Biochemist: This site on a phage related protein from Bartonella mixes a small hydrophobic patch with acidic loops and several lysines. How does a binder cover such a surface when burying its charges means stripping away their water?

The target sequence is: MSNAMPWIRFHLDDWINDTDKMTSEQRGVYITLLVRMYDKKAPIKEDFETLARVCNCSQKKFATIVEYLTKNNKLLQTDKGLWNARVEKELKEAAWHKHREDKENVQ

The starting minibinder, 86 residues long, is: NPVLERLRGLFRKFVRAVRRYKRLKAEGASEEAIEDARLAYLLAYHRLRRAATEDLDEREAAGDDLEAPRIIRGIFKRQREIFMNV

Structural biologist: It meets the site with its second and third helices. Every structure and binding effect here is computed, from a model that predicts the complex and scores its interface, and none is measured. Each design is made from the best so far, the incumbent, and compared with it.

Biochemist: Take p.Arg49Met + p.Thr53Ser. Binder Arg49 pairs with target Glu46, touches Gln77 and hydrogen-bonds to the Thr78 backbone, while binder Thr53 rests against target Asp79.

Structural biologist: That scores far below the start, and the model cannot place the binder reliably. Losing arginine's polar bonds is a plausible cause, but this design cannot separate the two mutations.

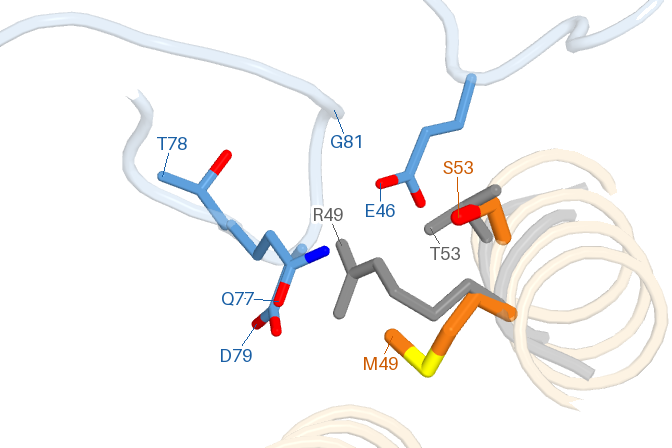
The p.Arg49Met + p.Thr53Ser design is laid onto the earlier pose near target Glu46, Gln77, Thr78 and Asp79, with old side chains gray, new ones orange and target residues blue. These views use one predicted model apiece and draw its polar contacts as dashes; the text follows the consensus of the predictions, so the two can differ.

Biochemist: What about p.Arg73Glu? This third-helix arginine forms a salt bridge with target Asp79.

Structural biologist: It is a large predicted loss, so the start stays. No dependable binding arrangement emerges, probably because the reversal sets one carboxylate against another.

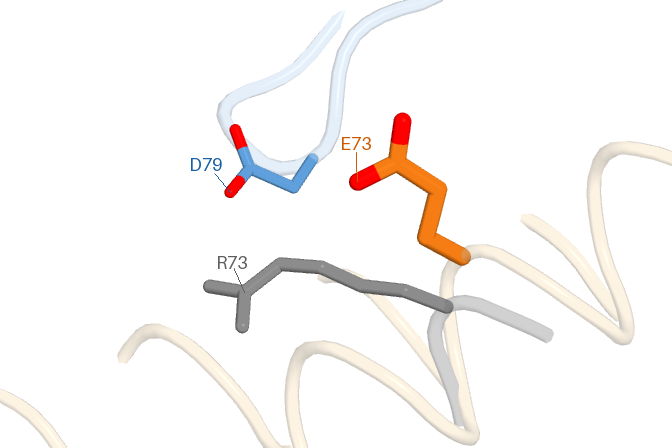
Mutation p.Arg73Glu is shown with target Asp79.

Biochemist: And p.Phe83Asn? The ring lies against target Glu67, Thr70 and Lys71, and its backbone hydrogen-bonds to that lysine.

Structural biologist: It scores about level and is not kept. The asparagine has no lasting contact, but binder Asp57 gains a salt bridge to target Lys45, so gains elsewhere may offset the missing ring.

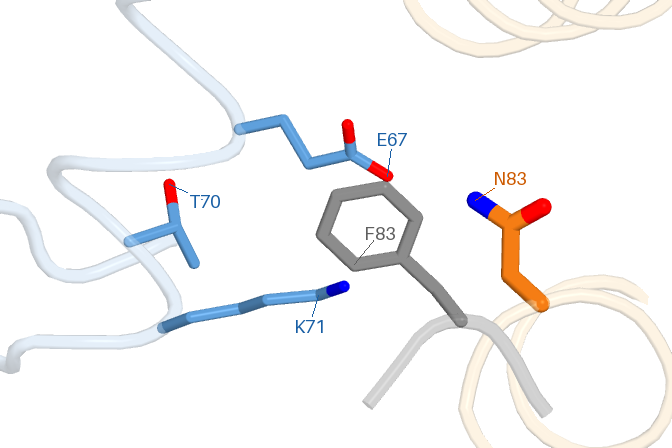
Mutation p.Phe83Asn appears beside target Glu67, Thr70 and Lys71.

Biochemist: How does p.Leu43Phe + p.His46Phe fare? Both original residues sit on the second helix and touch target Phe48.

Structural biologist: It is far superior by the score and becomes the incumbent. Binder Phe43 reaches target Gln59, Lys60 and Ala63, while binder Phe46 covers target Phe48, Ala63 and Val66. Together they probably bury the hydrophobic patch more fully, though neither can take the credit alone.

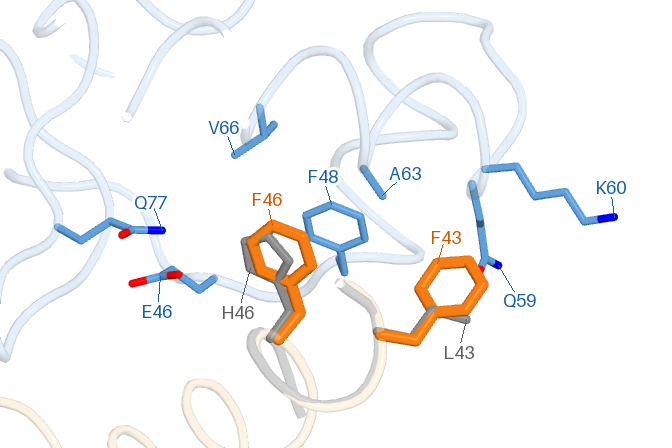
Mutations p.Leu43Phe + p.His46Phe are drawn with target Phe48, Gln59, Lys60, Ala63 and Val66.

Biochemist: Then p.Phe46Met, replacing the ring over target Phe48, Ala63 and Val66?

Structural biologist: The score is essentially unchanged, and phenylalanine stays. Methionine reaches the same residues, suggesting that nonpolar coverage matters more here than aromaticity.

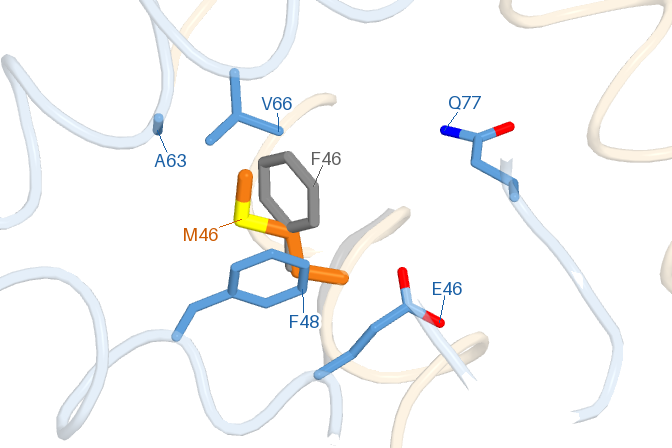
Mutation p.Phe46Met is shown among target Phe48, Ala63 and Val66.

Biochemist: What of p.Leu42Arg? The leucine nestles against Ala63, Thr64 and Glu67 on a target helix.

Structural biologist: It is a much poorer predicted binder. The arginine hydrogen-bonds to target Thr64 and pairs with Glu67, but binder Arg38 loses its hold on both. The new salt bridge seems merely to displace an existing one, while bringing charge to the edge of the hydrophobic patch.

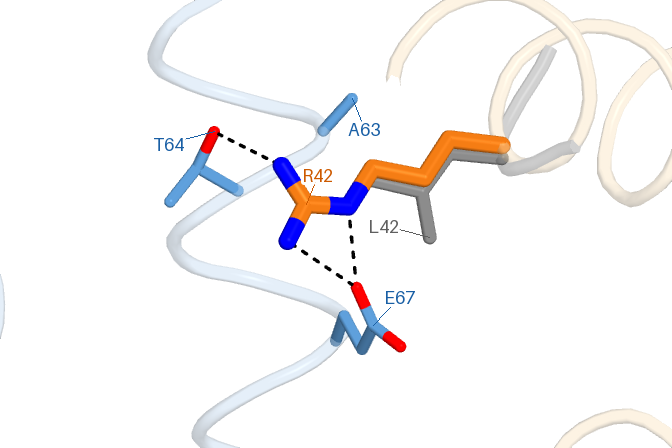
Mutation p.Leu42Arg appears with target Ala63, Thr64 and Glu67.

Biochemist: And p.Arg80Leu, on the third helix, where the arginine grazes target Thr70 and Gln77?

Structural biologist: That scores far below the incumbent, with the binder's placement left uncertain. Such light contacts do not explain so large a loss, though positive charge near the target's acidic loop may matter.

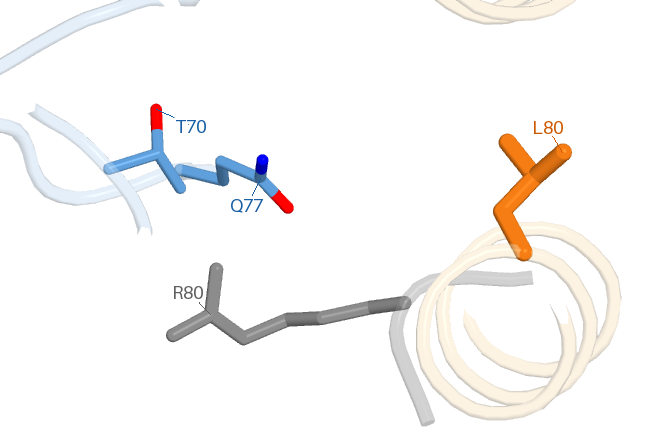
Mutation p.Arg80Leu is drawn near target Thr70 and Gln77.

Biochemist: What happens with p.Phe43Val? That ring leans on target Gln59, Lys60 and Ala63.

Structural biologist: The design is inferior by the score. Valine touches target Phe48 instead, and binder Phe46 loses contact with target Ala63. A short, branched side chain probably cannot span the gap that the ring fills.

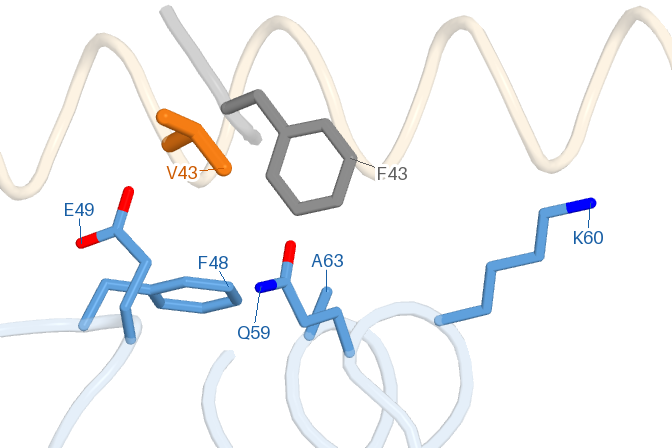
Mutation p.Phe43Val is shown with target Phe48, Gln59, Lys60 and Ala63.

Biochemist: And p.Phe43Tyr, starting from those same ring contacts?

Structural biologist: It roughly ties, so phenylalanine remains. Tyrosine only brushes target Phe48, Gln59, Lys60 and Ala63. Set beside valine, it suggests that side-chain size counts for more than the exact contacts.

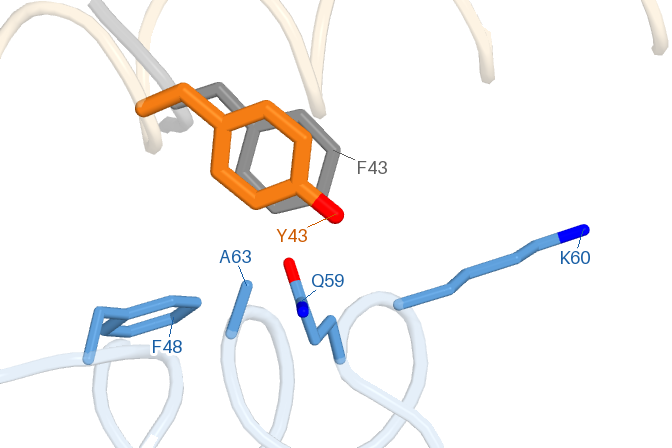
Mutation p.Phe43Tyr appears beside target Phe48, Gln59, Lys60 and Ala63.

Biochemist: Consider p.Arg59Tyr. This second-helix arginine has no persistent contact with the target.

Structural biologist: It gives a predicted gain and is carried forward. The tyrosine makes no persistent contact either, although binder Arg50 now touches target Glu46. The effect may be indirect, and the contacts do not really account for it.

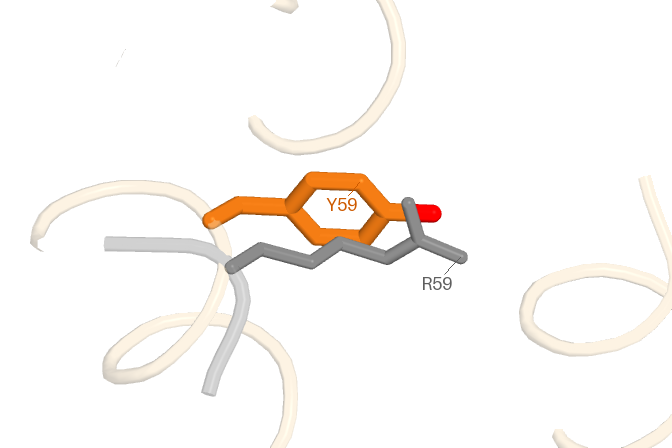
Mutation p.Arg59Tyr is shown with no target residue close enough to draw.

Biochemist: What about p.Arg50Leu? The arginine touches target Glu46 and pairs with Asp47, close to the like charge of target Lys45.

Structural biologist: The score hardly moves, and the incumbent stands. Leucine lies against those same loop residues. Added packing and relief from repulsion may balance the lost salt bridge.

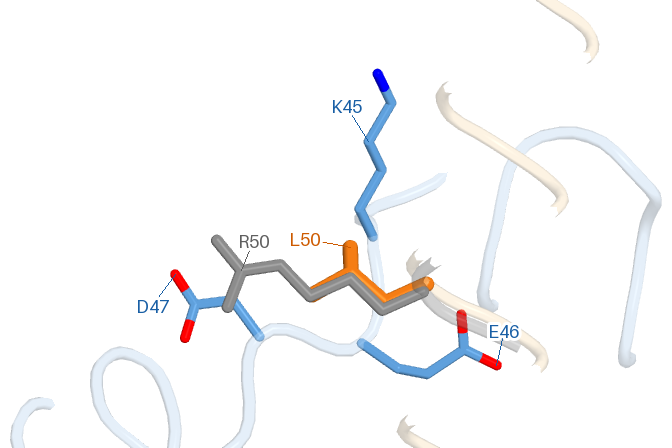
Mutation p.Arg50Leu is drawn with target Lys45, Glu46 and Asp47.

Biochemist: And p.Arg50Lys + p.Glu58Lys? That changes the same loop-facing arginine, plus a glutamate with no stable target contact.

Structural biologist: It scores about even, and neither mutation is kept. Binder Lys50 touches target Asp47 without the salt bridge, and binder Lys58 finds no regular partner. That bridge again looks dispensable.

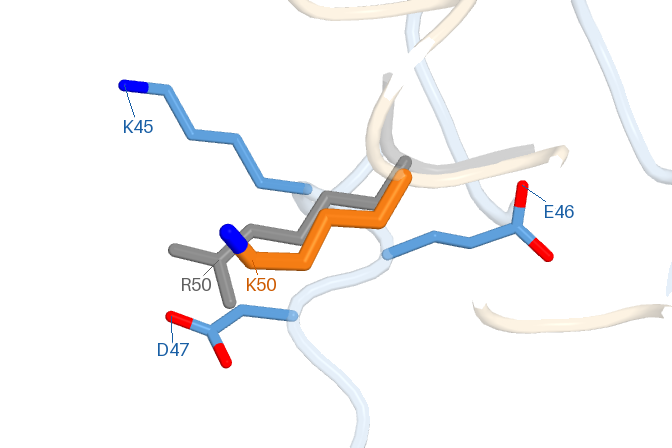
Mutation p.Arg50Lys appears near target Lys45, Glu46 and Asp47.

Biochemist: How about p.Phe46Ile + p.Arg50Asn? The ring covers target Phe48, Ala63 and Val66, and the arginine meets target Glu46 and Asp47.

Structural biologist: The predicted loss is large. Isoleucine retains only target Phe48, while asparagine hydrogen-bonds to the backbone of target Glu46. Since binder position 50 tolerates other changes, I suspect isoleucine's shorter reach, but neither mutation is tested alone.

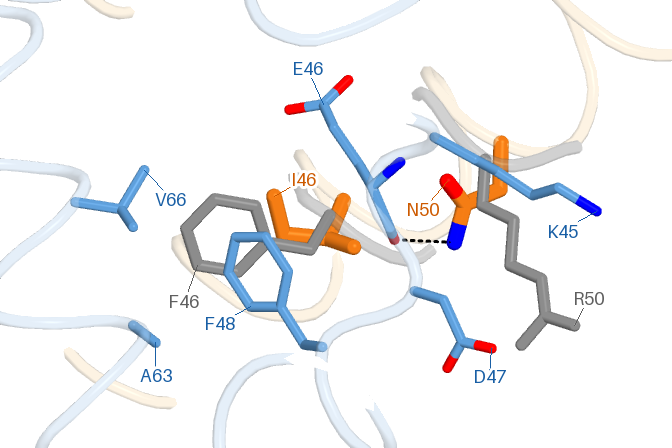
Mutations p.Phe46Ile + p.Arg50Asn are shown with target Glu46, Asp47, Phe48, Ala63 and Val66.

Biochemist: What does p.Tyr45Met do? The tyrosine rests on Gln77, in a target strand.

Structural biologist: It is a better predicted binder and becomes the incumbent. Methionine only skims that glutamine, but binder Thr53 now touches target Lys45 and Lys80 and hydrogen-bonds to the Asp79 backbone. Binder Leu56 and Arg73 lose their packing against that aspartate. Removing the bulky ring may let the helix settle differently against the loops.

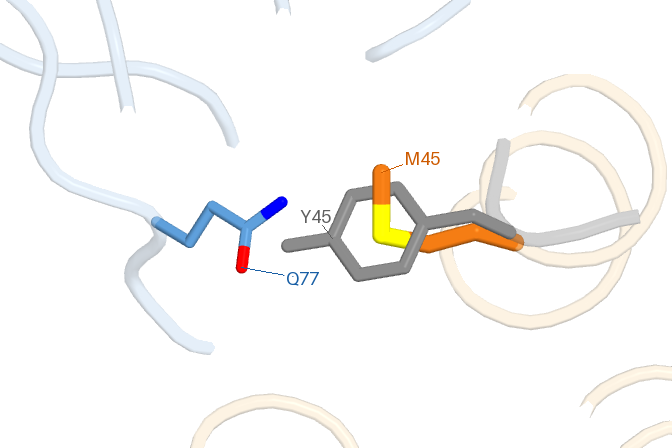
Mutation p.Tyr45Met is drawn beside target Gln77.

Biochemist: And p.Arg49Met by itself? The arginine still pairs with target Glu46, touches Gln77 and bonds to the Thr78 backbone.

Structural biologist: It scores below the incumbent. Methionine keeps the glutamine contact but makes neither polar bond, and binder Thr53 loses its hydrogen bond to target Asp79. The arginine's charged, hydrogen-donating tip probably anchors this stretch.

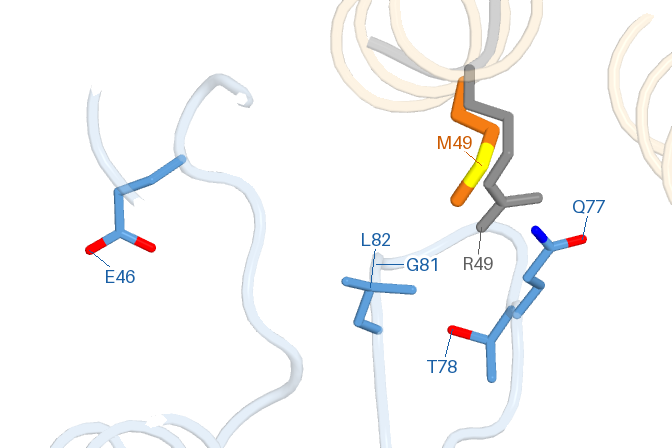
Mutation p.Arg49Met appears with target Glu46, Gln77 and Thr78.

Biochemist: What of p.Gly9Ala + p.Arg49Met? The arginine has those same partners, and the first-helix glycine has no sustained target contact.

Structural biologist: This is also inferior by the score, with the same contact changes as the methionine alone. Alanine generally favors helices more than glycine does, but here it stays off the interface and offers no evident rescue.

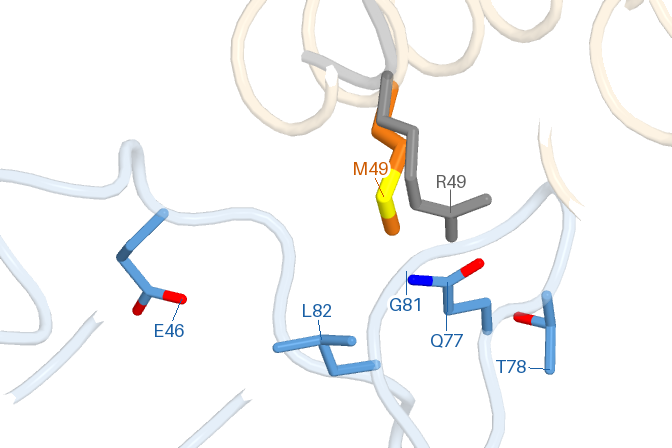
The p.Arg49Met mutation of this pair is shown with target Glu46, Gln77 and Thr78.

Biochemist: How does p.Leu42Tyr compare? In this incumbent the leucine touches target Ala63 and Glu67.

Structural biologist: It scores far lower. Tyrosine keeps those contacts and adds target Phe48 and Val66, yet binder Arg38 leaves target Thr64 and binder Arg50 loses a salt bridge to target Glu49. The ring may crowd a patch that is already filled, so touching more need not mean fitting better.

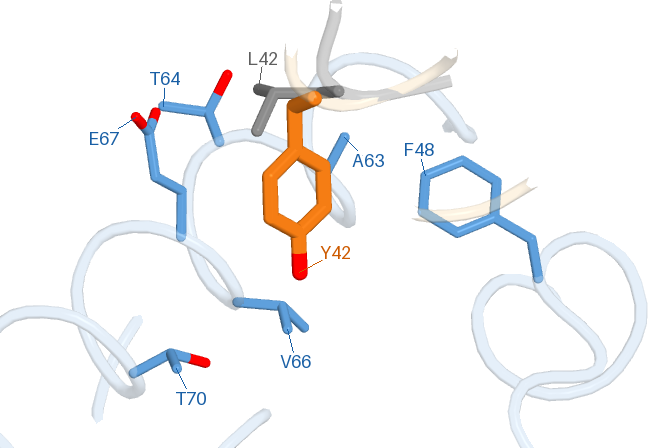
Mutation p.Leu42Tyr is drawn among target Phe48, Ala63, Val66 and Glu67.

Biochemist: And p.Phe76Arg + p.Arg80Leu? Binder Phe76 lies against target Asp79. Binder Arg80 now pairs with that aspartate, and it touches target Gln77 and hydrogen-bonds to its backbone.

Structural biologist: It is a poorer predicted binder and is not kept. Binder Arg76 touches target Asp79 without a salt bridge, and binder Leu80 touches target Gln77 without the hydrogen bond. Losing binder Arg80 is the likelier cause, given its earlier single mutation, though the two effects are not separated here.

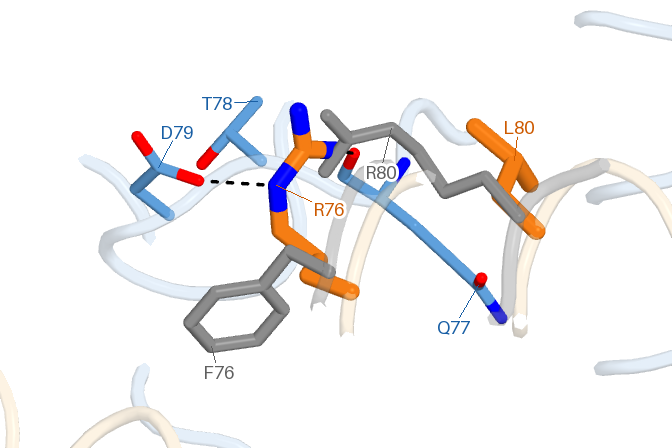
Mutations p.Phe76Arg + p.Arg80Leu appear with target Gln77, Thr78 and Asp79.

Biochemist: Which design ranks highest overall?

Structural biologist: The one carrying p.Leu43Phe + p.Tyr45Met + p.His46Phe + p.Arg59Tyr. It scores far above the start, and its interface is predicted with confidence.

Its sequence is: NPVLERLRGLFRKFVRAVRRYKRLKAEGASEEAIEDARLAYLFAMFRLRRAATEDLDEYEAAGDDLEAPRIIRGIFKRQREIFMNV

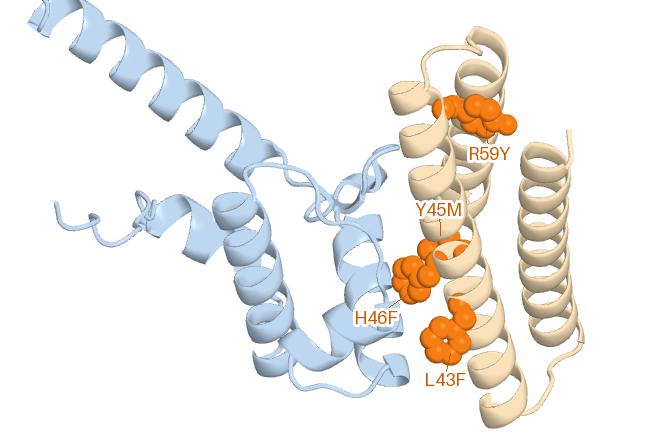
The whole final complex shows the target in pale blue and the binder in pale orange, with side chains that differ from the start as orange spheres.

Biochemist: So what does this target want from a binder?

Structural biologist: The predictions favor a nonpolar center over target Phe48, Ala63 and Val66. On the binder, that means phenylalanine or methionine at 46, an aromatic ring at 43 and leucine at 42. Around it they favor arginines facing the acidic loops: binder Arg49 toward target Glu46 and the Thr78 backbone, and binder Arg73 and Arg80 near target Asp79. Further modelled salt bridges, never mutated here, join binder Arg38 to target Glu67, and binder Asp57 and Glu60 to target Lys80.

Binder Met45 and Tyr59 are favored too, perhaps indirectly, while positions 50 and 83 tolerate some change. The predictions argue against arginine or tyrosine at 42, valine at 43, probably isoleucine at 46, an acid at 73, and trading the arginine at 49 or 80 for a nonpolar side chain.